# Substitutions in an antibody Fv against a Fusobacterium FeoA family protein

Target, a FeoA family protein from Fusobacterium: MVVPLAFAEQNKYFTIKNINSSSREKITLAEKGICTGNKICLIKNTSDNFIVKIGQCQYVIGFGFARNIMVEC

Starting Fv, with VH and VL each numbered sequentially: VH: EVQLQQSGAELVKPGASVKLSCKASGYTFTDYLMHWVKQRPGQGLEWIGLILPAKGYAYYNEKFKTRATLTVDKSSSTAYMQLSSLTSEDSAVYYCARSDITDENWALDVWGTGTTVTVSS VL: QIVLTQSPALMAASPGEKVTITCSVSSSLNDDDLHWYQQKSETSPKPWIYGASNLASGVPIRFSGSGSGTSYSLTISSLEAEDAATYYCQQHYSLPLTFGGGTKLEIK

Backbone model:
Amino acid sequence: MVVPLAFAEQNKYFTIKNINSSSREKITLAEKGICTGNKICLIKNTSDNFIVKIGQCQYVIGFGFARNIMVEC
Amino acid sequence: EVQLQQSGAELVKPGASVKLSCKASGYTFTDYLMHWVKQRPGQGLEWIGLILPAKGYAYYNEKFKTRATLTVDKSSSTAYMQLSSLTSEDSAVYYCARSDITDENWALDVWGTGTTVTVSS
Amino acid sequence: QIVLTQSPALMAASPGEKVTITCSVSSSLNDDDLHWYQQKSETSPKPWIYGASNLASGVPIRFSGSGSGTSYSLTISSLEAEDAATYYCQQHYSLPLTFGGGTKLEIK
């Protein structure tokens, strides 16, 4: 099942299937290593702040980015 | 034919709780998000929250988070919203509405029939 | 939270007139994150325009949507009597999801 990262189970790694966003937004995410084929983990989320882990790095992204990152559950 | 059939009108006392239902038919229940929206007369539309039926995960508007609970029963394709500690401010029509989980725009493409809740006083 | 301000709140227009309804947004959105709904008296809202400019199924071509960032509009090129309704904009960019206050459109 492919779902937005915003609805992924916390503290599990999932493979990014695609990113439903503009080319500009894709570039911003790719600079953090958030791109198709990579593994991502949702550590914690509030209503609009999503703490994500890629490799050894953690980032905070907004809901608009988190709902556009599609992962395979 | 896709339908969201909501439960009948509720007349309740202040301080009580109400549990509203929204039965889905004509589509795969677990493939869509279910949202809940409040409409008071003259006040427009207010988003309460949403639930992903496949996982049972919910997001809430902070205004409702301490009093509202969203649940689903996958076997009956039914979504529920329980609202507690009711006041006159809760008198409204409550809608369920779905959105396609894979659609990047998340338009609320089908709305339920609405349930009128009246808090007496 | 993102506040959507619709203008005007109430308007009346004659059949055949061009009507424009606006939705001002407190923070810049992605274009795909702004939707419009039509609601007639005593009925549920209906999807009308999604992603700022895409007409929902069954919506007459006299309707159009435009805008980006913080300013969006819904336009009816030639008003019909059946277009009398309340129109709401909605954003999906940030939680909580929010709606505009609505624009009630009446026929003179």
């Amino acid at each position: 099942m492919v779902v937005p990262l915003a609805f992924a189970e916390q503290n599990k790694y999932f493979t990014i299937k695609n990113i439903n966003s503009s080319s500009r937004e894709k570039i911003t995410l790719a600079e953090k290593g958030i791109c198709t084929g990579n593994k991502i983990c949702l550590i914690k989320n509030t209503s609009d702040n999503f703490i994500v882990k890629i490799g050894q790095c953690q980032y905070v992204i907004g809901f608009g980015f988190a709902r556009n990152i599609m992962v395979e559950c | 034919e896709v339908q969201l059939q909501q439960s009948g009108a509720e007349l309740v006392k202040p301080g009580a709780s109400v549990k509203l239902s929204c039965k889905a038919s004509g589509y795969t229940f677990t493939d869509y998000l279910m949202h809940w929206v409040k409409q008071r007369p003259g006040q427009g539309l207010e988003w309460i929250g949403l639930i992903l039926p496949a996982k049972g995960y919910a997001y809430y508007n902070e205004k409702f988070k301490t009093r509202a609970t969203l649940t689903v029963d996958k076997s009956s394709s039914t979504a529920y919203m329980q609202l507690s500690s009711l006041t006159s401010e809760d008198s409204a029509v409550y809608y369920c509405a779905r959105s396609d989980i894979t659609d990047e725009n998340w338009a609320l493409d089908v709305w339920g029939t609405g349930t009128t809740v009246t808090v007496s006083s | 939270q993102i506040v959507l301000t619709q203008s005007p709140a109430l308007m009346a227009a004659s059949p055949g007139e061009k009507v424009t309804i606006t939705c001002s947004v407190s923070s810049s959105l992605n274009d795909d994150d702004l939707h419009w709904y039509q609601q007639k008296s005593e009925t549920s809202p209906k999807p009308w325009i999604y992603g700022a400019s895409n007409l929902a199924s069954g919506v007459p071509i006299r309707f159009s949507g435009s805008g980006s960032g913080t300013s969006y509009s819904l336009t009816i090129s030639s008003l019909e009597a059946e277009d009398a309704a309340t129109y709401y904009c909605q954003q999906h960019y940030s939680l909580p999801l929010t709606f505009g206050g609505g624009t009630k459109l009446e026929i003179k």

All structures and binding effects described here come from computation, not experiment.

## The heavy-chain loops

With VH I101V+N105Q, the modelled complex seemed more loosely bound than the parent, the starting Fv. In CDR-H3, VH I101 had packed on target P4, while VH N105 had no steady contact. Valine shortens that hydrophobic reach, but the mutant could not be placed reliably, leaving the cause open.

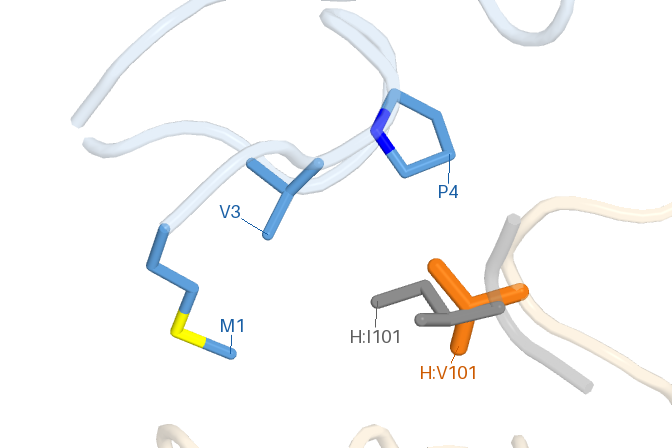
VH I101V near target M1, V3 and P4, with the old side chain gray, the new one orange and target residues blue. Here and below, any dashes link polar atoms that lie close in one sampled model; the text follows the consensus of the predictions, so the two can differ.

VH Y59W+E104M with VL D33T presumably made the binder inferior to the parent. VH Y59 had packed on target A6, F7, N45 and F50, hydrogen-bonding to N45 and the A6 backbone. VH E104 had contacted target N20 and R67, and VL D33 had formed a salt bridge with R67. Losing the tyrosine hydroxyl or the salt bridge could have mattered, though no dependable pose emerged.

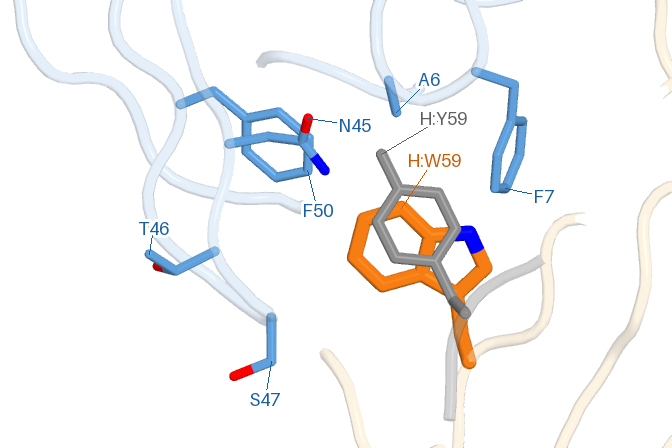
VH Y59W beside target A6, F7, N45 and F50.

For VH L52P+I101P+E104D, predicted binding was essentially unchanged, and the parent was retained. VH P52 and P101 kept the packing on target F7 and P4, respectively, while the shorter VH D104 only grazed target N20 and R67. New packing of VH T102 on target M70 may have offset CDR-H2 contacts lost at target M1, A6 and F7.

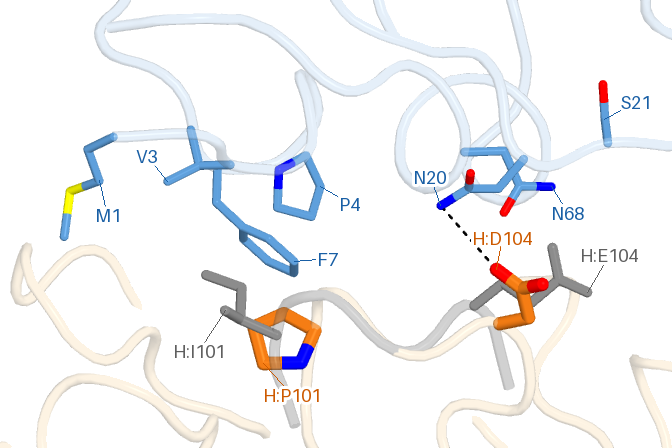
VH I101P+E104D near target P4, F7 and N20.

## CDR-L3 and its neighbours

In the VL D33P+S94N mutant, predicted recognition of the target was poorer. Proline removed the charge that had paired with target R67, and asparagine replaced a CDR-L3 serine hydrogen-bonded to target D48. The resulting pose was too uncertain to interpret.

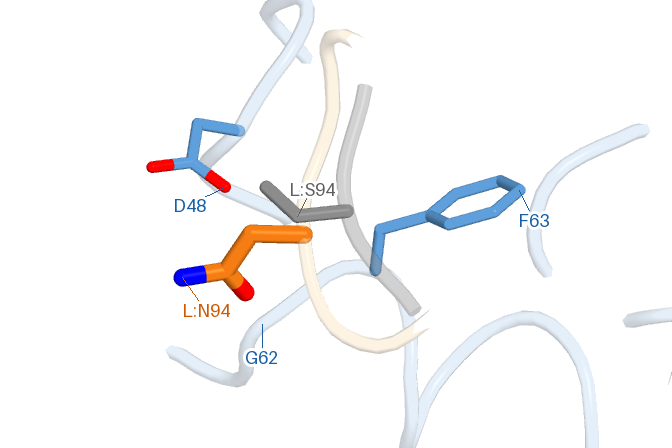
VL S94N near target D48, G62 and F63.

With VL S94N alone, the modelled complex seemed far more loosely bound, again without a reliable pose. Asparagine can also donate hydrogen bonds, so the small size and geometry of serine probably mattered beside target D48.

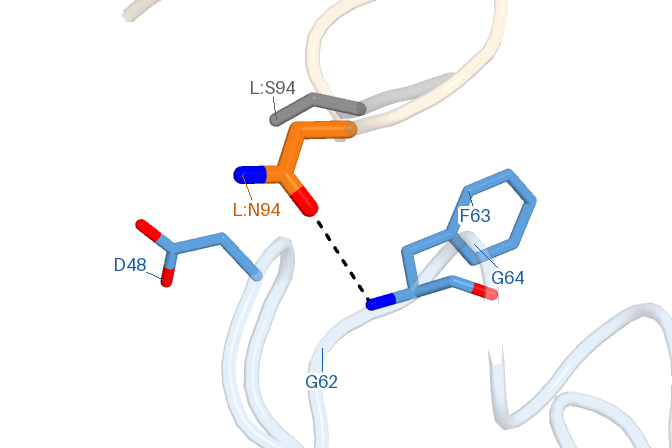
VL S94N beside target D48 and G62 to G64.

VH I101G with VL H92Y presumably left the binder far inferior to the parent. Glycine removed the side chain that had packed on target P4, and tyrosine added bulk where the VL H92 backbone had bonded to target R67. Either could have disturbed the interface, and the mutant's placement was uncertain.

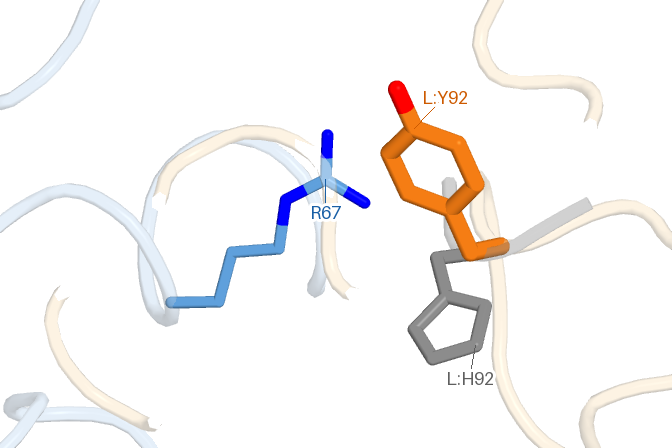
VL H92Y beside target R67.

## The F7 patch and surrounding contacts

For VH L52Y, the prediction was a large improvement, and this mutant became the parent. Like leucine, the CDR-H2 tyrosine packed on target F7, and VH I101 now reached F7 too. VH A54 lost its packing on target M1, as did VH Y59 on target A6. The broad aromatic ring probably enclosed the target's phenylalanine more fully.

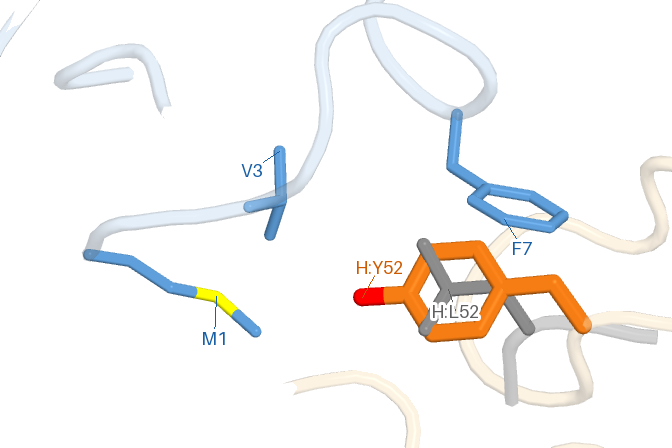
VH L52Y beside target M1, V3 and F7.

In the VL D31L+H92K+L95M mutant, predicted recognition was much poorer, and the pose shifted. VL D31 had packed on target S22 and bonded to its backbone, whereas leucine made no steady contact. VL M95 still packed on target F63 but lost the backbone hydrogen bond to target D48. VL K92 bonded to target R67 through its backbone, yet brought a positive charge near that arginine, a plausible further cost.

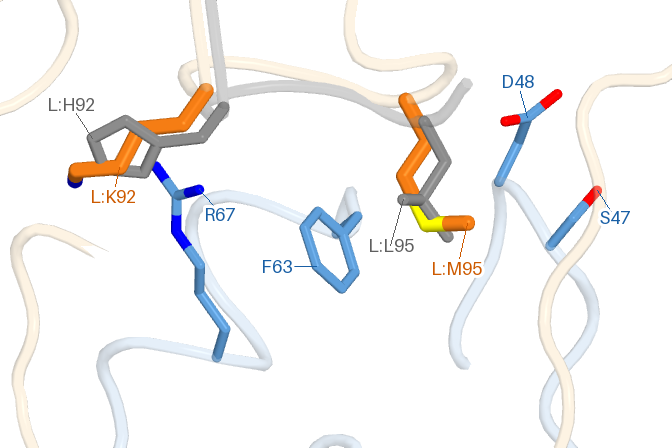
VL L95M+H92K near target D48, F63 and R67.

With VH L33I+Y57W+Y59P, the modelled complex seemed far more loosely bound, and the Fv shifted on the target. VH I33 and W57 preserved packing on target F7. VH P59, however, only brushed F7, giving up the tyrosine's packing on target F50 and its hydrogen bonds to target A6 and N45. Proline was therefore the likeliest cause, although it was not tested alone.

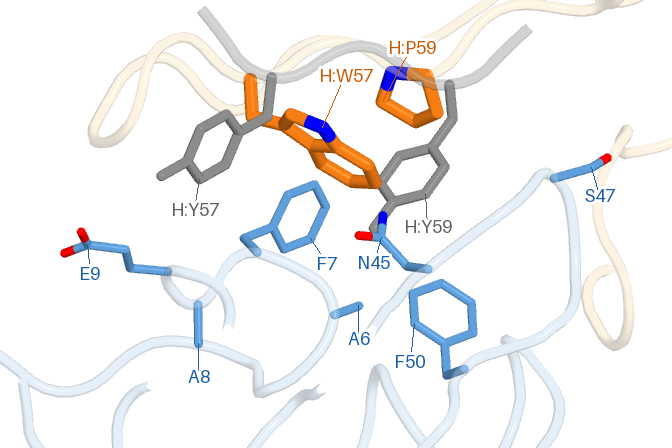
VH Y57W+Y59P near target A6, F7, N45 and F50.

VH Y59E with VL Y93F presumably made the binder far inferior to the parent. VH E59 kept the hydrogen bond to target N45 but lost the one to the A6 backbone, along with packing on F7 and F50. VL F93 retained the contacts with target G64 and added packing on F65. A polar group at VH 59 apparently could not replace the whole tyrosine.

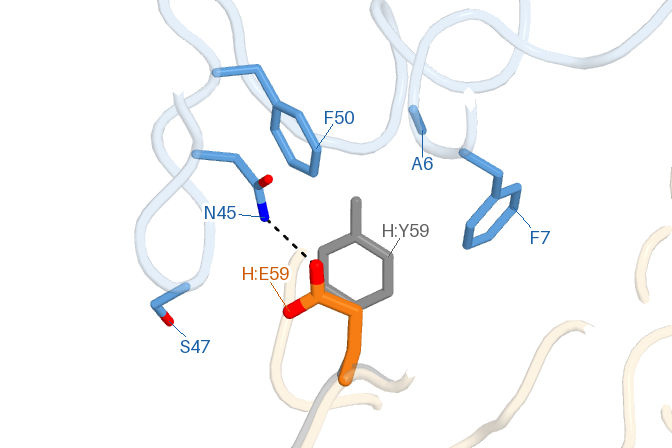
VH Y59E beside target A6, F7, N45 and F50.

For VH Y52A+E104N with VL D31S, the prediction was a regression. VH A52 still touched target F7, but offered much less surface. VH N104 kept the packing on target N20 without the backbone bond to R67, and VL S31 lost hold of target S22. Removing the aromatic ring probably contributed, given the earlier effect of introducing it.

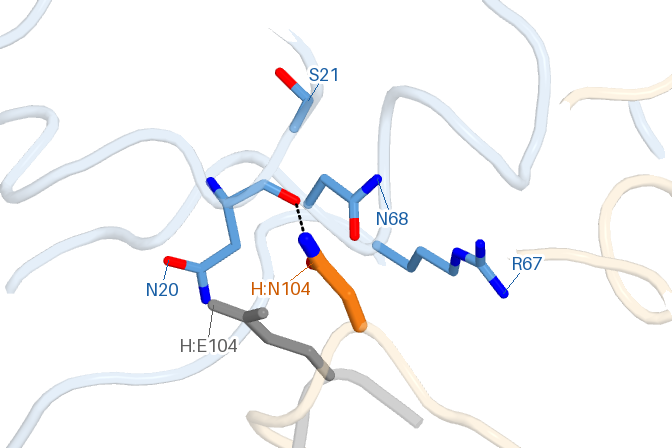
VH E104N near target N20, S21 and R67.

In the mutant combining VH Y57K with VL D32E, predicted recognition was better, and both substitutions were carried forward. VH K57 packed on target F7 as tyrosine had, presumably through its aliphatic stem, and VH Y52 gained packing on target V3. VL 32 had no steady contact before or after. These modest changes did not clearly explain the gain.

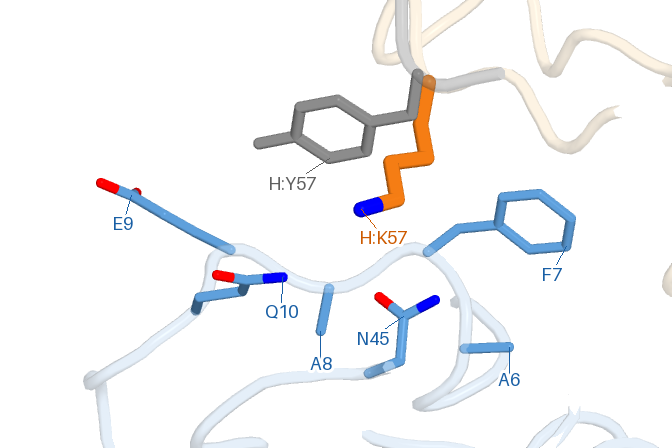
VH Y57K near target F7, A8, E9 and Q10.

## Around R67 and the target's N-terminus

With VH E104Y and VL Y93F+L97I, the modelled complex seemed about as tightly bound, so the parent stayed. VH Y104 traded the backbone bond to target R67 for packing on N20 and S21, and VL F93 again reached target F65. VL I97 lost a marginal contact with target F63, and VH W106 no longer packed on target F7. Gains and losses may have cancelled.

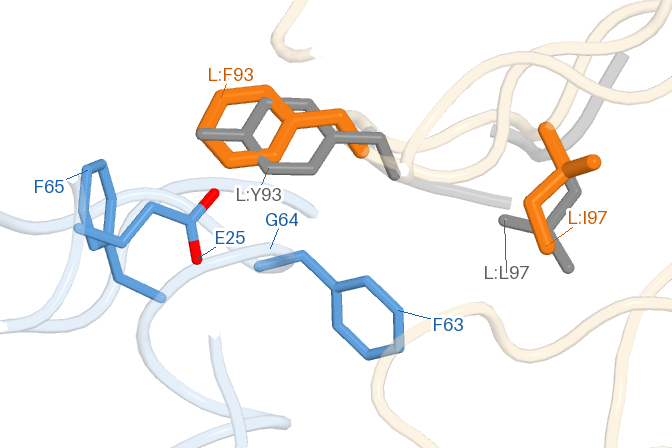
VL Y93F+L97I near target F63, G64 and F65.

VH K55L+E104I with VL H92D presumably made the binder superior, and this mutant became the parent. VH L55 packed on target M1 and F7, hydrophobic residues that lysine had only skimmed. VH I104 added packing on target S21 and kept the backbone bond to R67. VL D92 kept its own backbone bond to that arginine and added a salt bridge. Each was chemically plausible, but none was isolated.

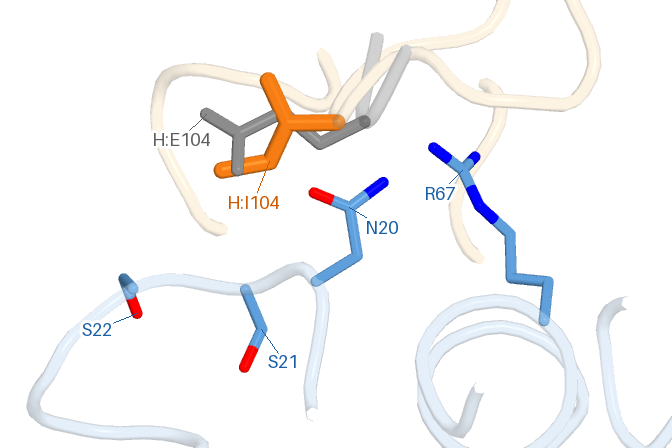
VH E104I beside target N20, S21, S22 and R67.

For VH A54L, predicted binding showed no appreciable change, and the substitution was not kept. Leucine packed on target M1, which alanine had scarcely reached. Further contact with this terminal residue, already engaged by VH L55, apparently added little.

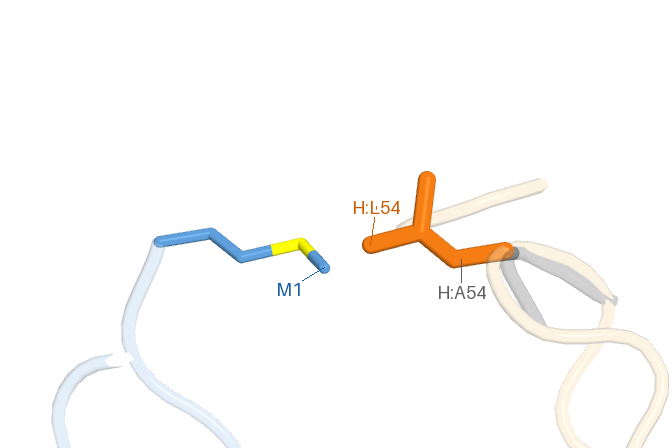
VH A54L beside target M1.

In the mutant combining VH L33I+N105W with VL Y93L, predicted recognition was better, and all were retained. VH I33 still packed on target F7, and VH W105, like asparagine, only grazed target R67. VL L93 kept the backbone bond to target G64 but not the packing. Elsewhere, VH L50, Y52 and L55 gained packing on target F63, P4 and V3, respectively, while VH I101 lost target F7. The benefit may have come indirectly from this repacking.

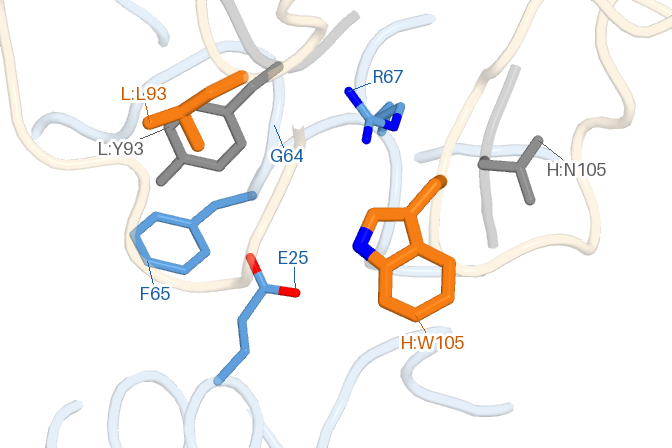
VL Y93L and VH N105W near target G64, F65 and R67.

## The interface as a whole

The best design carried VH L33I+L52Y+K55L+Y57K+E104I+N105W and VL D32E+H92D+Y93L. It had a confidently modelled interface and was predicted to bind far better than the starting Fv.

Final Fv: VH: EVQLQQSGAELVKPGASVKLSCKASGYTFTDYIMHWVKQRPGQGLEWIGLIYPALGKAYYNEKFKTRATLTVDKSSSTAYMQLSSLTSEDSAVYYCARSDITDIWWALDVWGTGTTVTVSS VL: QIVLTQSPALMAASPGEKVTITCSVSSSLNDEDLHWYQQKSETSPKPWIYGASNLASGVPIRFSGSGSGTSYSLTISSLEAEDAATYYCQQDLSLPLTFGGGTKLEIK

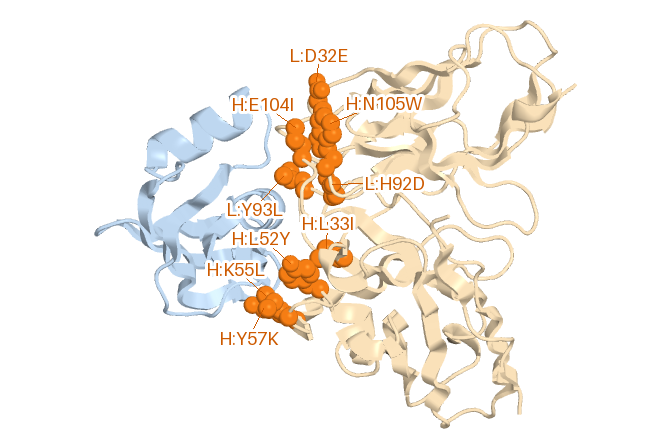
The final complex, with the target pale blue, the binder pale orange and side chains that differ from the start as orange spheres.

The predictions favored a hydrophobic and aromatic enclosure of target F7, formed by VH I33, L50, Y52, L55, K57, Y59 and W106 and extending to target M1, V3, P4, F50 and F63. Tyrosine at VH 52 was the only isolated substitution with a predicted benefit. They also favored tyrosine at VH 59, for both ring packing and hydrogen bonding, and isoleucine at VH 101 against target P4, although proline was tolerated there in one combination.

On the polar side, the predictions favored a small serine at VL 94 for target D48 and aspartate at VL 31 for target S22. Aspartate at VL 92 suited target R67, though it was tested only in combination. VL 93 and VH 104 bonded to the target through their backbones and accepted different side chains.

The clearest substitution to avoid was VL S94N. With less certainty, the predictions disfavored replacing VH Y59 or VL D31 or D33, shrinking VH 52 to alanine or VH 101 to valine or glycine, and placing lysine or tyrosine at VL 92.